Student: An arginine in a loop of YncA, an L-amino acid N-acyltransferase from Paenibacillus, reaches in between both chains of this antibody Fv.

The target is MIRRAEATDAEAIAQVHVASWQSTYRGIVPDIYLDNMSVERRVEYWGSILSKPLYEHELIVLEQQGQVVGFANGGPNRERKYRYDAEIYALYLLQRVQGQGYGKAMVHQLIESFSREGYRSMLVWALKDNPAVQFYERLGAKPIEQKEIMIGGIALMECALGWGDLTAAL

The starting design is VH: QVQLQESGPGLVKPSQTLSLTCTVSGYSSKRVVFWNWIRQHPGKGLEWIGYINSDASTFYNPSLKSRVTISRDTSKNQFSLKLSSVTAADTAVYYCARTEGEKQYWGQGTLVTVSS VL: DVVMTQSPLSLPVTLGQPASISCRSSQSKKKKRGINNVEWFQQRPGQSPRLLIYGTSERASGVPDRFSGSGSGTDFTLKISRVEAEDVGVYYCYQYFRSPDTFGQGTKLEIK

Backbone model:
Amino acid sequence: MIRRAEATDAEAIAQVHVASWQSTYRGIVPDIYLDNMSVERRVEYWGSILSKPLYEHELIVLEQQGQVVGFANGGPNRERKYRYDAEIYALYLLQRVQGQGYGKAMVHQLIESFSREGYRSMLVWALKDNPAVQFYERLGAKPIEQKEIMIGGIALMECALGWGDLTAAL
Amino acid sequence: QVQLQESGPGLVKPSQTLSLTCTVSGYSSKRVVFWNWIRQHPGKGLEWIGYINSDASTFYNPSLKSRVTISRDTSKNQFSLKLSSVTAADTAVYYCARTEGEKQYWGQGTLVTVSS
Amino acid sequence: DVVMTQSPLSLPVTLGQPASISCRSSQSKKKKRGINNVEWFQQRPGQSPRLLIYGTSERASGVPDRFSGSGSGTDFTLKISRVEAEDVGVYYCYQYFRSPDTFGQGTKLEIK
Repeated sequence: MIRRAEATDAEAIAQVHVASWQSTYRGIVPDIYLDNMSVERRVEYWGSILSKPLYEHELIVLEQQGQVVGFANGGPNRERKYRYDAEIYALYLLQRVQGQGYGKAMVHQLIESFSREGYRSMLVWALKDNPAVQFYERLGAKPIEQKEIMIGGIALMECALGWGDLTAAL
Repeated sequence: QVQLQESGPGLVKPSQTLSLTCTVSGYSSKRVVFWNWIRQHPGKGLEWIGYINSDASTFYNPSLKSRVTISRDTSKNQFSLKLSSVTAADTAVYYCARTEGEKQYWGQGTLVTVSS
Repeated sequence: DVVMTQSPLSLPVTLGQPASISCRSSQSKKKKRGINNVEWFQQRPGQSPRLLIYGTSERASGVPDRFSGSGSGTDFTLKISRVEAEDVGVYYCYQYFRSPDTFGQGTKLEIK
């Protein structure tokens, strides 16, 4: 079941965030960085996000049998130089629930929310070697840009992908 | 350095289709590109006509939407404007512009006069 | 459509003095956030428009630091700290946070 996140979800979201990074980025991001990720710092971060008015961002969770097993976060595009209205800030699922259409369902719910707010377009950033790049492309996103970022002391390539017309993306 | 040049007829008769081409030359490493057409009526301000972006999505000014088509020819590094059923009110300087992140490149503009 | 309203429309300025141009966007009842996709353009006599400011406050490449942009919500401002003779022209604000993209009416800056 996909629902809006509540303040009490902060710890569960943080756990999904860390676990999904560790399962997704093993072999891409340095092991020492992944192994030292702090759930407690993520709890503080997501708790802060959840204390803000709902109109500043979208935060939804995937819940199965009372357990949060995925989440998606998005809002206004943060990089002013790109003329895309909205951005997916994060989309993560526990490994055991991947490949079952839930990621697509959560992206579609974000698109519906952004369309209601009058956004025309949306982008997302993903590491070049992340399988999510192909997932976003299958959902109709097109390549926009690549740039270098530093994670765990190494340079990695990050890809921006975008939907130029959200009405066509549904 | 990226350079843009508008080309097309400077005189178009009423009821005909105004057709302009913007030819893009020069080096660019960015893929975030919006291909805009803007016009400026004599003695007036700027009016956005529309754009086509890197994924071929188009957005048009509603005041013109039924008459406007913007398209790209990626093999020739060109993008085009077609404005149908023109009247004297469409007389303007037409600019093409390419937006690449924090940089914008504008053509020099071309005057199109609609007159019989 | 979002209407961008500039003030003043005519701005005579003494050389070396500051200048300020205001731009106000109409507000959509559906939007929840302030607008950060405002640009400012300069059009010198006989020339194409030139980007001065993007992202409300970021100077474009090659733009002198006497130009600055600010604003949030519906109110945006372009400032020139010391007007020079080369600054004569028409200045436009522009938004692209909602379709269709729209320009303000223009502000003609002249030296007294």

How should I read the interface?

Tutor: That arginine is R83. Binder residues carry H: or L: for the heavy or light chain, numbered sequentially along each, and unprefixed residues are the target's. Every structure and binding outcome here comes from prediction, with nothing measured.

Student: The first mutant has H:F34Y and H:S57A. H:F34 rests against R83 and Y84, and H:S57 against G164. Would the pair be predicted to disrupt binding?

Tutor: No, predicted binding improves, making this the best design so far. The tyrosine hydrogen-bonds to the R83 backbone, the alanine touches D165, and H:D55 gains a salt bridge with K142. The added hydroxyl may anchor the arginine's loop, but neither mutation can take the credit alone.

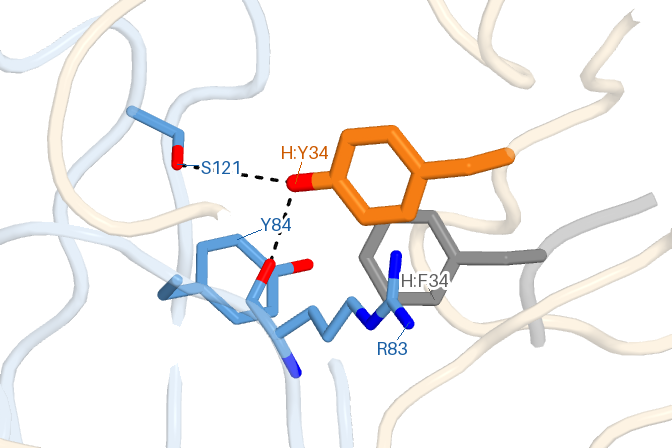
H:F34Y beside R83 and Y84, with the old side chain gray, the new one orange and target residues blue. Here and below, any dashes link polar atoms that lie close in one sampled model; a bond that most other predictions lack is treated as absent in the text.

Student: Building on that, take H:E102S with L:R98L. H:E102 lies against K81, while L:R98 bonds to the backbone of E117 and forms a salt bridge with it. Harmful or helpful in the model?

Tutor: Very harmful: the prediction no longer places the antibody reliably. Each mutation removes a charge facing its opposite, which may explain the loss, though their shares are unknown.

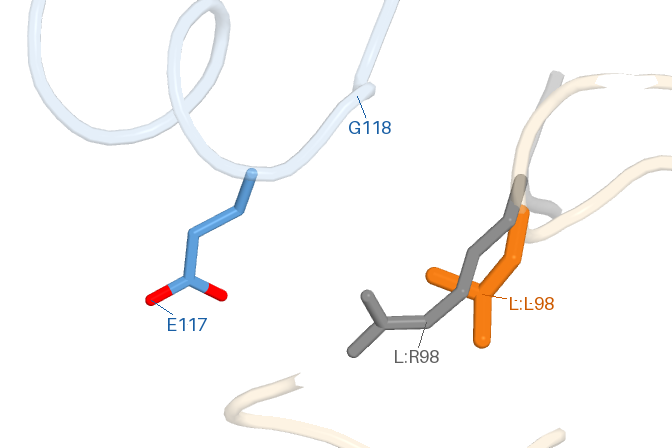
L:R98L near E117 and G118.

Student: H:A57 touches D165. Is the target expected to be bound less tightly after H:A57G alone?

Tutor: Yes, far less tightly, with no dependable binding arrangement. Glycine gives up the methyl against D165 and frees the backbone, so it may loosen CDR-H2.

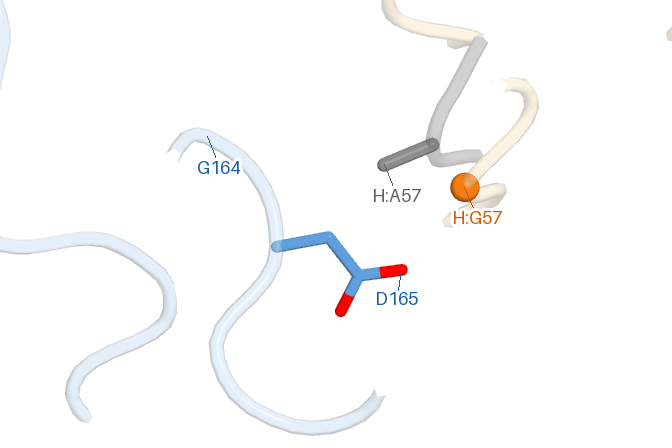
H:A57G beside G164 and D165.

Student: L:E39 makes a salt bridge with R83. Does L:E39W cost us any predicted binding?

Tutor: Yes, a great deal, and the complex becomes uncertain. Tryptophan probably both deprives R83 of a countercharge and crowds it.

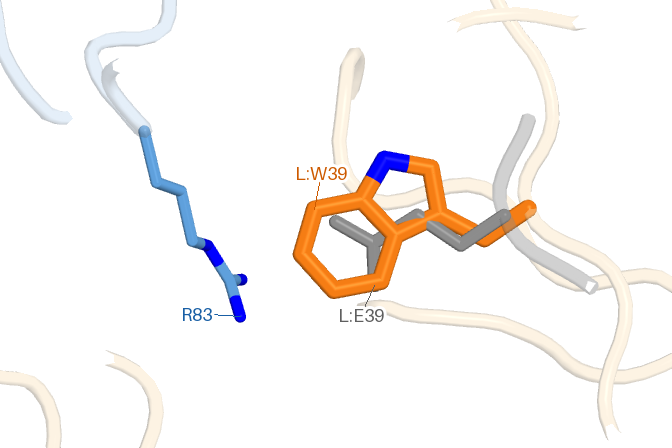
L:E39W next to R83.

Student: Now H:D55K with L:R33W. H:D55 pairs with K142 and bonds to the G164 backbone. L:R33 bonds to the backbones of Y55 and H57 and pairs with the target's E58. Plainly, does the model say this helps or harms?

Tutor: It harms predicted binding badly, leaving no trustworthy placement. Lysine would face another lysine, and tryptophan cannot reproduce arginine's charge or spread of hydrogen bonds. Either could be responsible.

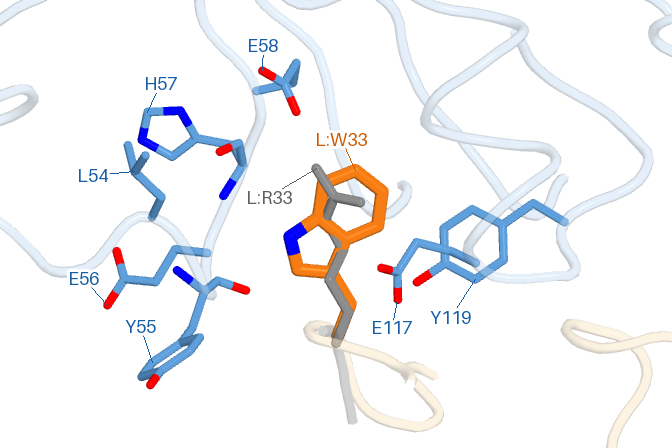
L:R33W near the target's Y55, H57 and E58.

Student: Suppose H:D55S replaces that partner of K142, and H:A57K replaces the alanine against D165. Would that disrupt the modelled binding?

Tutor: Yes, severely, and the model cannot settle on a complex. Lysine beside D165 sounds attractive, but it may be too long for the space, while serine surrenders the salt bridge.

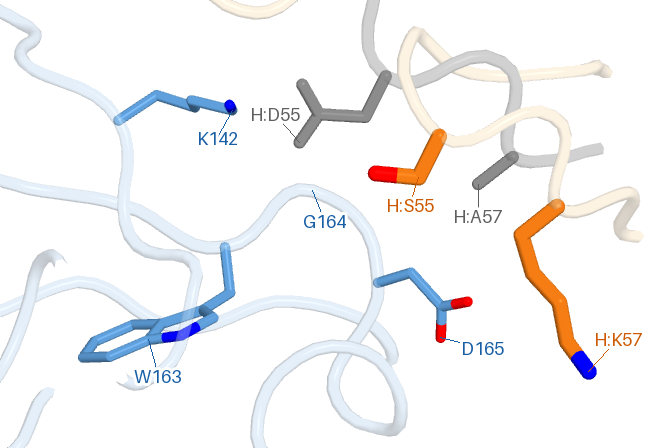
H:D55S and H:A57K near K142, G164 and D165.

Student: What about H:A57R with H:F59Y? The alanine contacts D165 and the phenylalanine lies against R120. Is the prediction harmful or helpful?

Tutor: Strongly harmful, again without a reliable structure. Like the lysine, arginine may crowd H:57, though the new tyrosine hydroxyl could also be at fault.

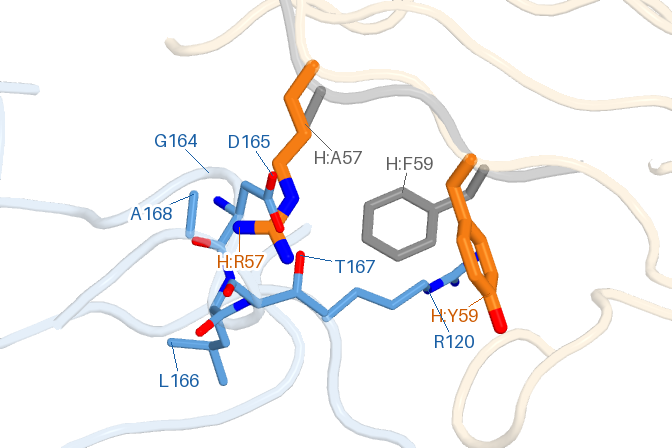
H:A57R and H:F59Y near R120 and D165, laid onto the earlier design's pose.

Student: In CDR-L3, L:Y96 leans on R83 and uses its backbone to bond to R120, which L:S99 also touches. Will predicted binding be less tight after L:Y96F and L:S99R?

Tutor: Yes, much less, and the antibody's position is in doubt. Phenylalanine keeps the ring and backbone, so I suspect the new arginine, bulky and positive beside R120. The missing hydroxyl may matter too.

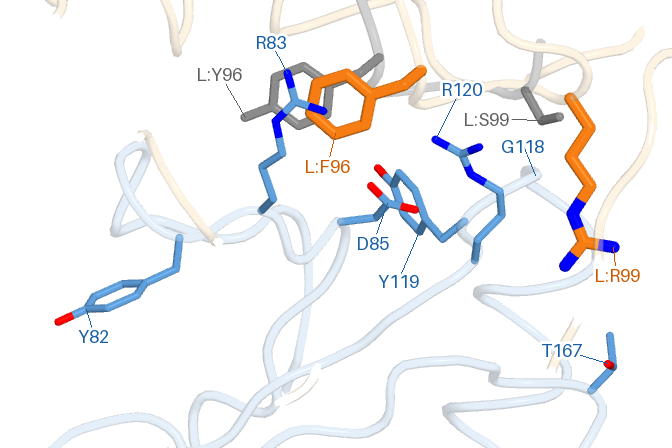
L:Y96F and L:S99R near R83 and R120.

Student: Next come H:V32I and L:I35N. The valine touches Y84, and the isoleucine has no consistent target contact. Is there a predicted cost?

Tutor: No, predicted binding gains, and this becomes the best design so far. H:I32 keeps Y84 and reaches G164, while L:N35 just grazes R80. Elsewhere H:E102 gains a salt bridge with K81, and L:K31 shifts from E117 to E56. The extra carbon may fill a gap and asparagine may suit an exposed spot, but their effects aren't separated.

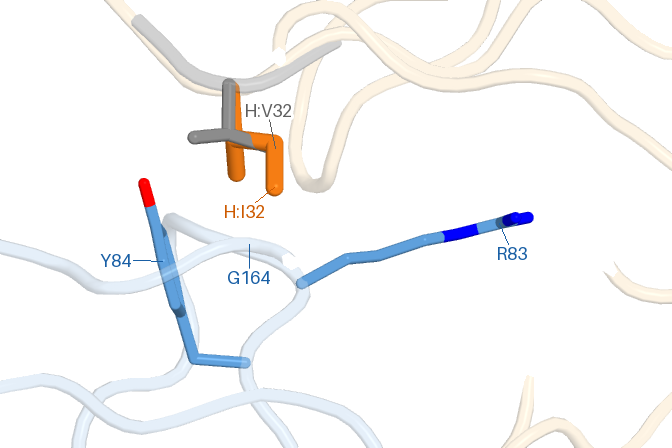
H:V32I beside R83, Y84 and G164.

Student: On that new base, L:K30 lies against Y55 and L:T56 only brushes R80. Tell me plainly whether L:K30R with L:T56D is predicted to help or harm.

Tutor: It harms predicted binding. L:R30 forms a salt bridge with E117, but L:D56 finds no lasting partner. L:R33 loses contact with E117 and Y119 and sits near the like-charged K52, and L:N36 loses its bond to the R78 backbone. That rearrangement of CDR-L1 seems to outweigh the new bridge.

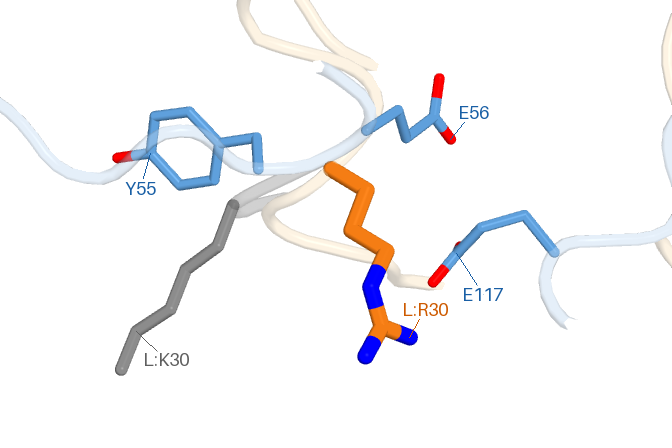
L:K30R near Y55 and E117, with the old binder laid onto the new pose.

Student: L:N36 hydrogen-bonds to R80 and the R78 backbone, and the backbone of L:G55 bonds to R80 too. Would L:N36D with L:G55A disrupt binding in the model?

Tutor: Yes, it is predicted to be far weaker. The aspartate hardly meets R80 despite its opposite charge, and the alanine touches R80 without the hydrogen bond. H:R31 also loses Y82 and E145. Aspartate lacks asparagine's side-chain donor and the methyl may nudge R80, so either could unseat the loop.

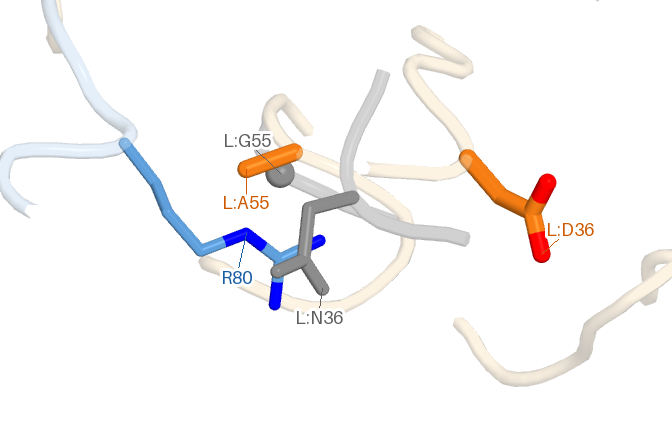
L:N36D and L:G55A around R80, with the old binder laid onto the new pose.

Student: H:G101, in CDR-H3, makes only glancing contact with K81 and R83. Is H:G101T predicted to be harmful or helpful?

Tutor: Helpful, and it is now the best design so far. Threonine rests against K81 and hydrogen-bonds to the backbones of R80 and K81. Some neighbouring bonds go, including one from H:T99 to R83, but a small polar side chain appears to use space that glycine left empty.

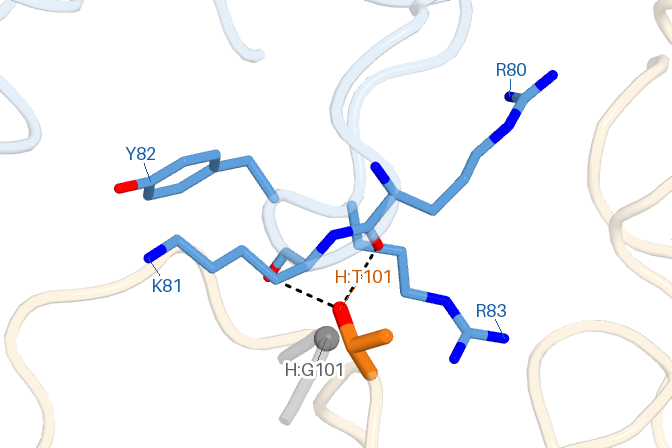
H:G101T beside R80, K81 and R83.

Student: From there, consider H:S29I and L:Y96W. The serine has no regular target contact, and the tyrosine still meets R83 and R120. Is looser binding expected?

Tutor: Yes, far looser, with no convincing complex. The larger ring may not fit beside R83. Both replacements of L:Y96 also lack its hydroxyl, but neither comes alone, and isoleucine could disturb CDR-H1.

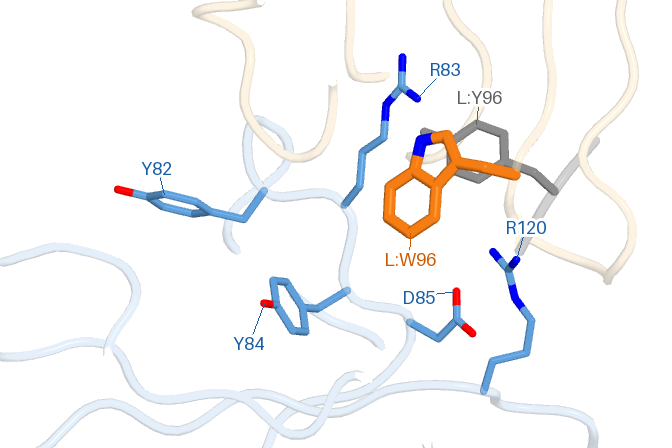
L:Y96W near R83 and R120.

Student: H:D55 still holds K142 and G164, while H:T99 now only skims R83. Do H:D55N and H:T99I cost anything in predicted binding?

Tutor: Yes, the loss is large and the placement unreliable. Asparagine keeps aspartate's shape without its charge. Every replacement at H:55 removes that charge and fares badly, which suggests the K142 bridge matters, although each has a companion mutation. Here isoleucine might crowd R83.

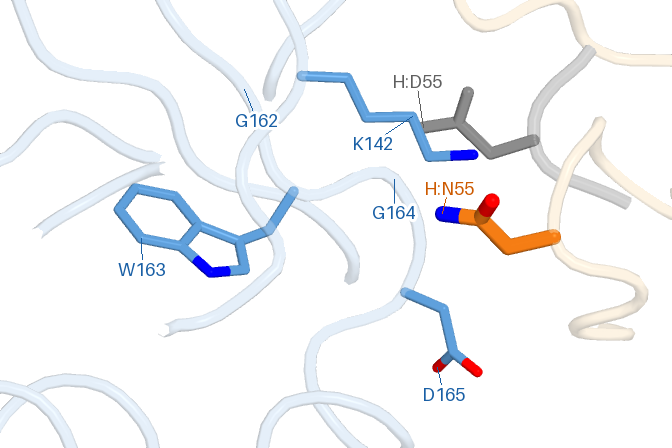
H:D55N beside K142 and G164.

Student: Which design comes out best overall?

Tutor: The one carrying H:V32I, H:F34Y, H:S57A, H:G101T and L:I35N. It is predicted to bind far better than the start, with a confidently modelled interface.

Its sequence is VH: QVQLQESGPGLVKPSQTLSLTCTVSGYSSKRIVYWNWIRQHPGKGLEWIGYINSDAATFYNPSLKSRVTISRDTSKNQFSLKLSSVTAADTAVYYCARTETEKQYWGQGTLVTVSS VL: DVVMTQSPLSLPVTLGQPASISCRSSQSKKKKRGNNNVEWFQQRPGQSPRLLIYGTSERASGVPDRFSGSGSGTDFTLKISRVEAEDVGVYYCYQYFRSPDTFGQGTKLEIK

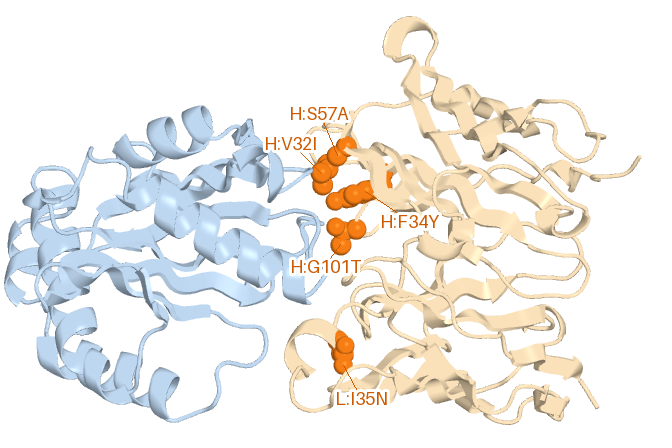
The whole final complex, with the target pale blue, the binder pale orange and side chains that differ from the start as orange spheres.

Student: So what does this target want from a binder?

Tutor: The predictions favor enclosing R83 with an acid at L:39, tyrosines at H:34 and L:96, and a branched hydrophobic residue at H:32, while threonine at H:101 bonds to the backbone of R80 and K81. Around that centre they favor complementary charges: H:D55 for K142, L:R98 and L:K31 for E117, and L:D101 for R120. Alanine suits H:57 against D165, and phenylalanine at H:59 lies against R120.

They disfavor tryptophan beside R83, glycine or long basic side chains at H:57, removing the established salt bridges, and disturbing the hydrogen bonds around R80. Adding a charge simply because its opposite is nearby brings no predicted gain in these mutants. The evidence is firmest for L:39, H:57 and H:101, where single mutations isolate the effect.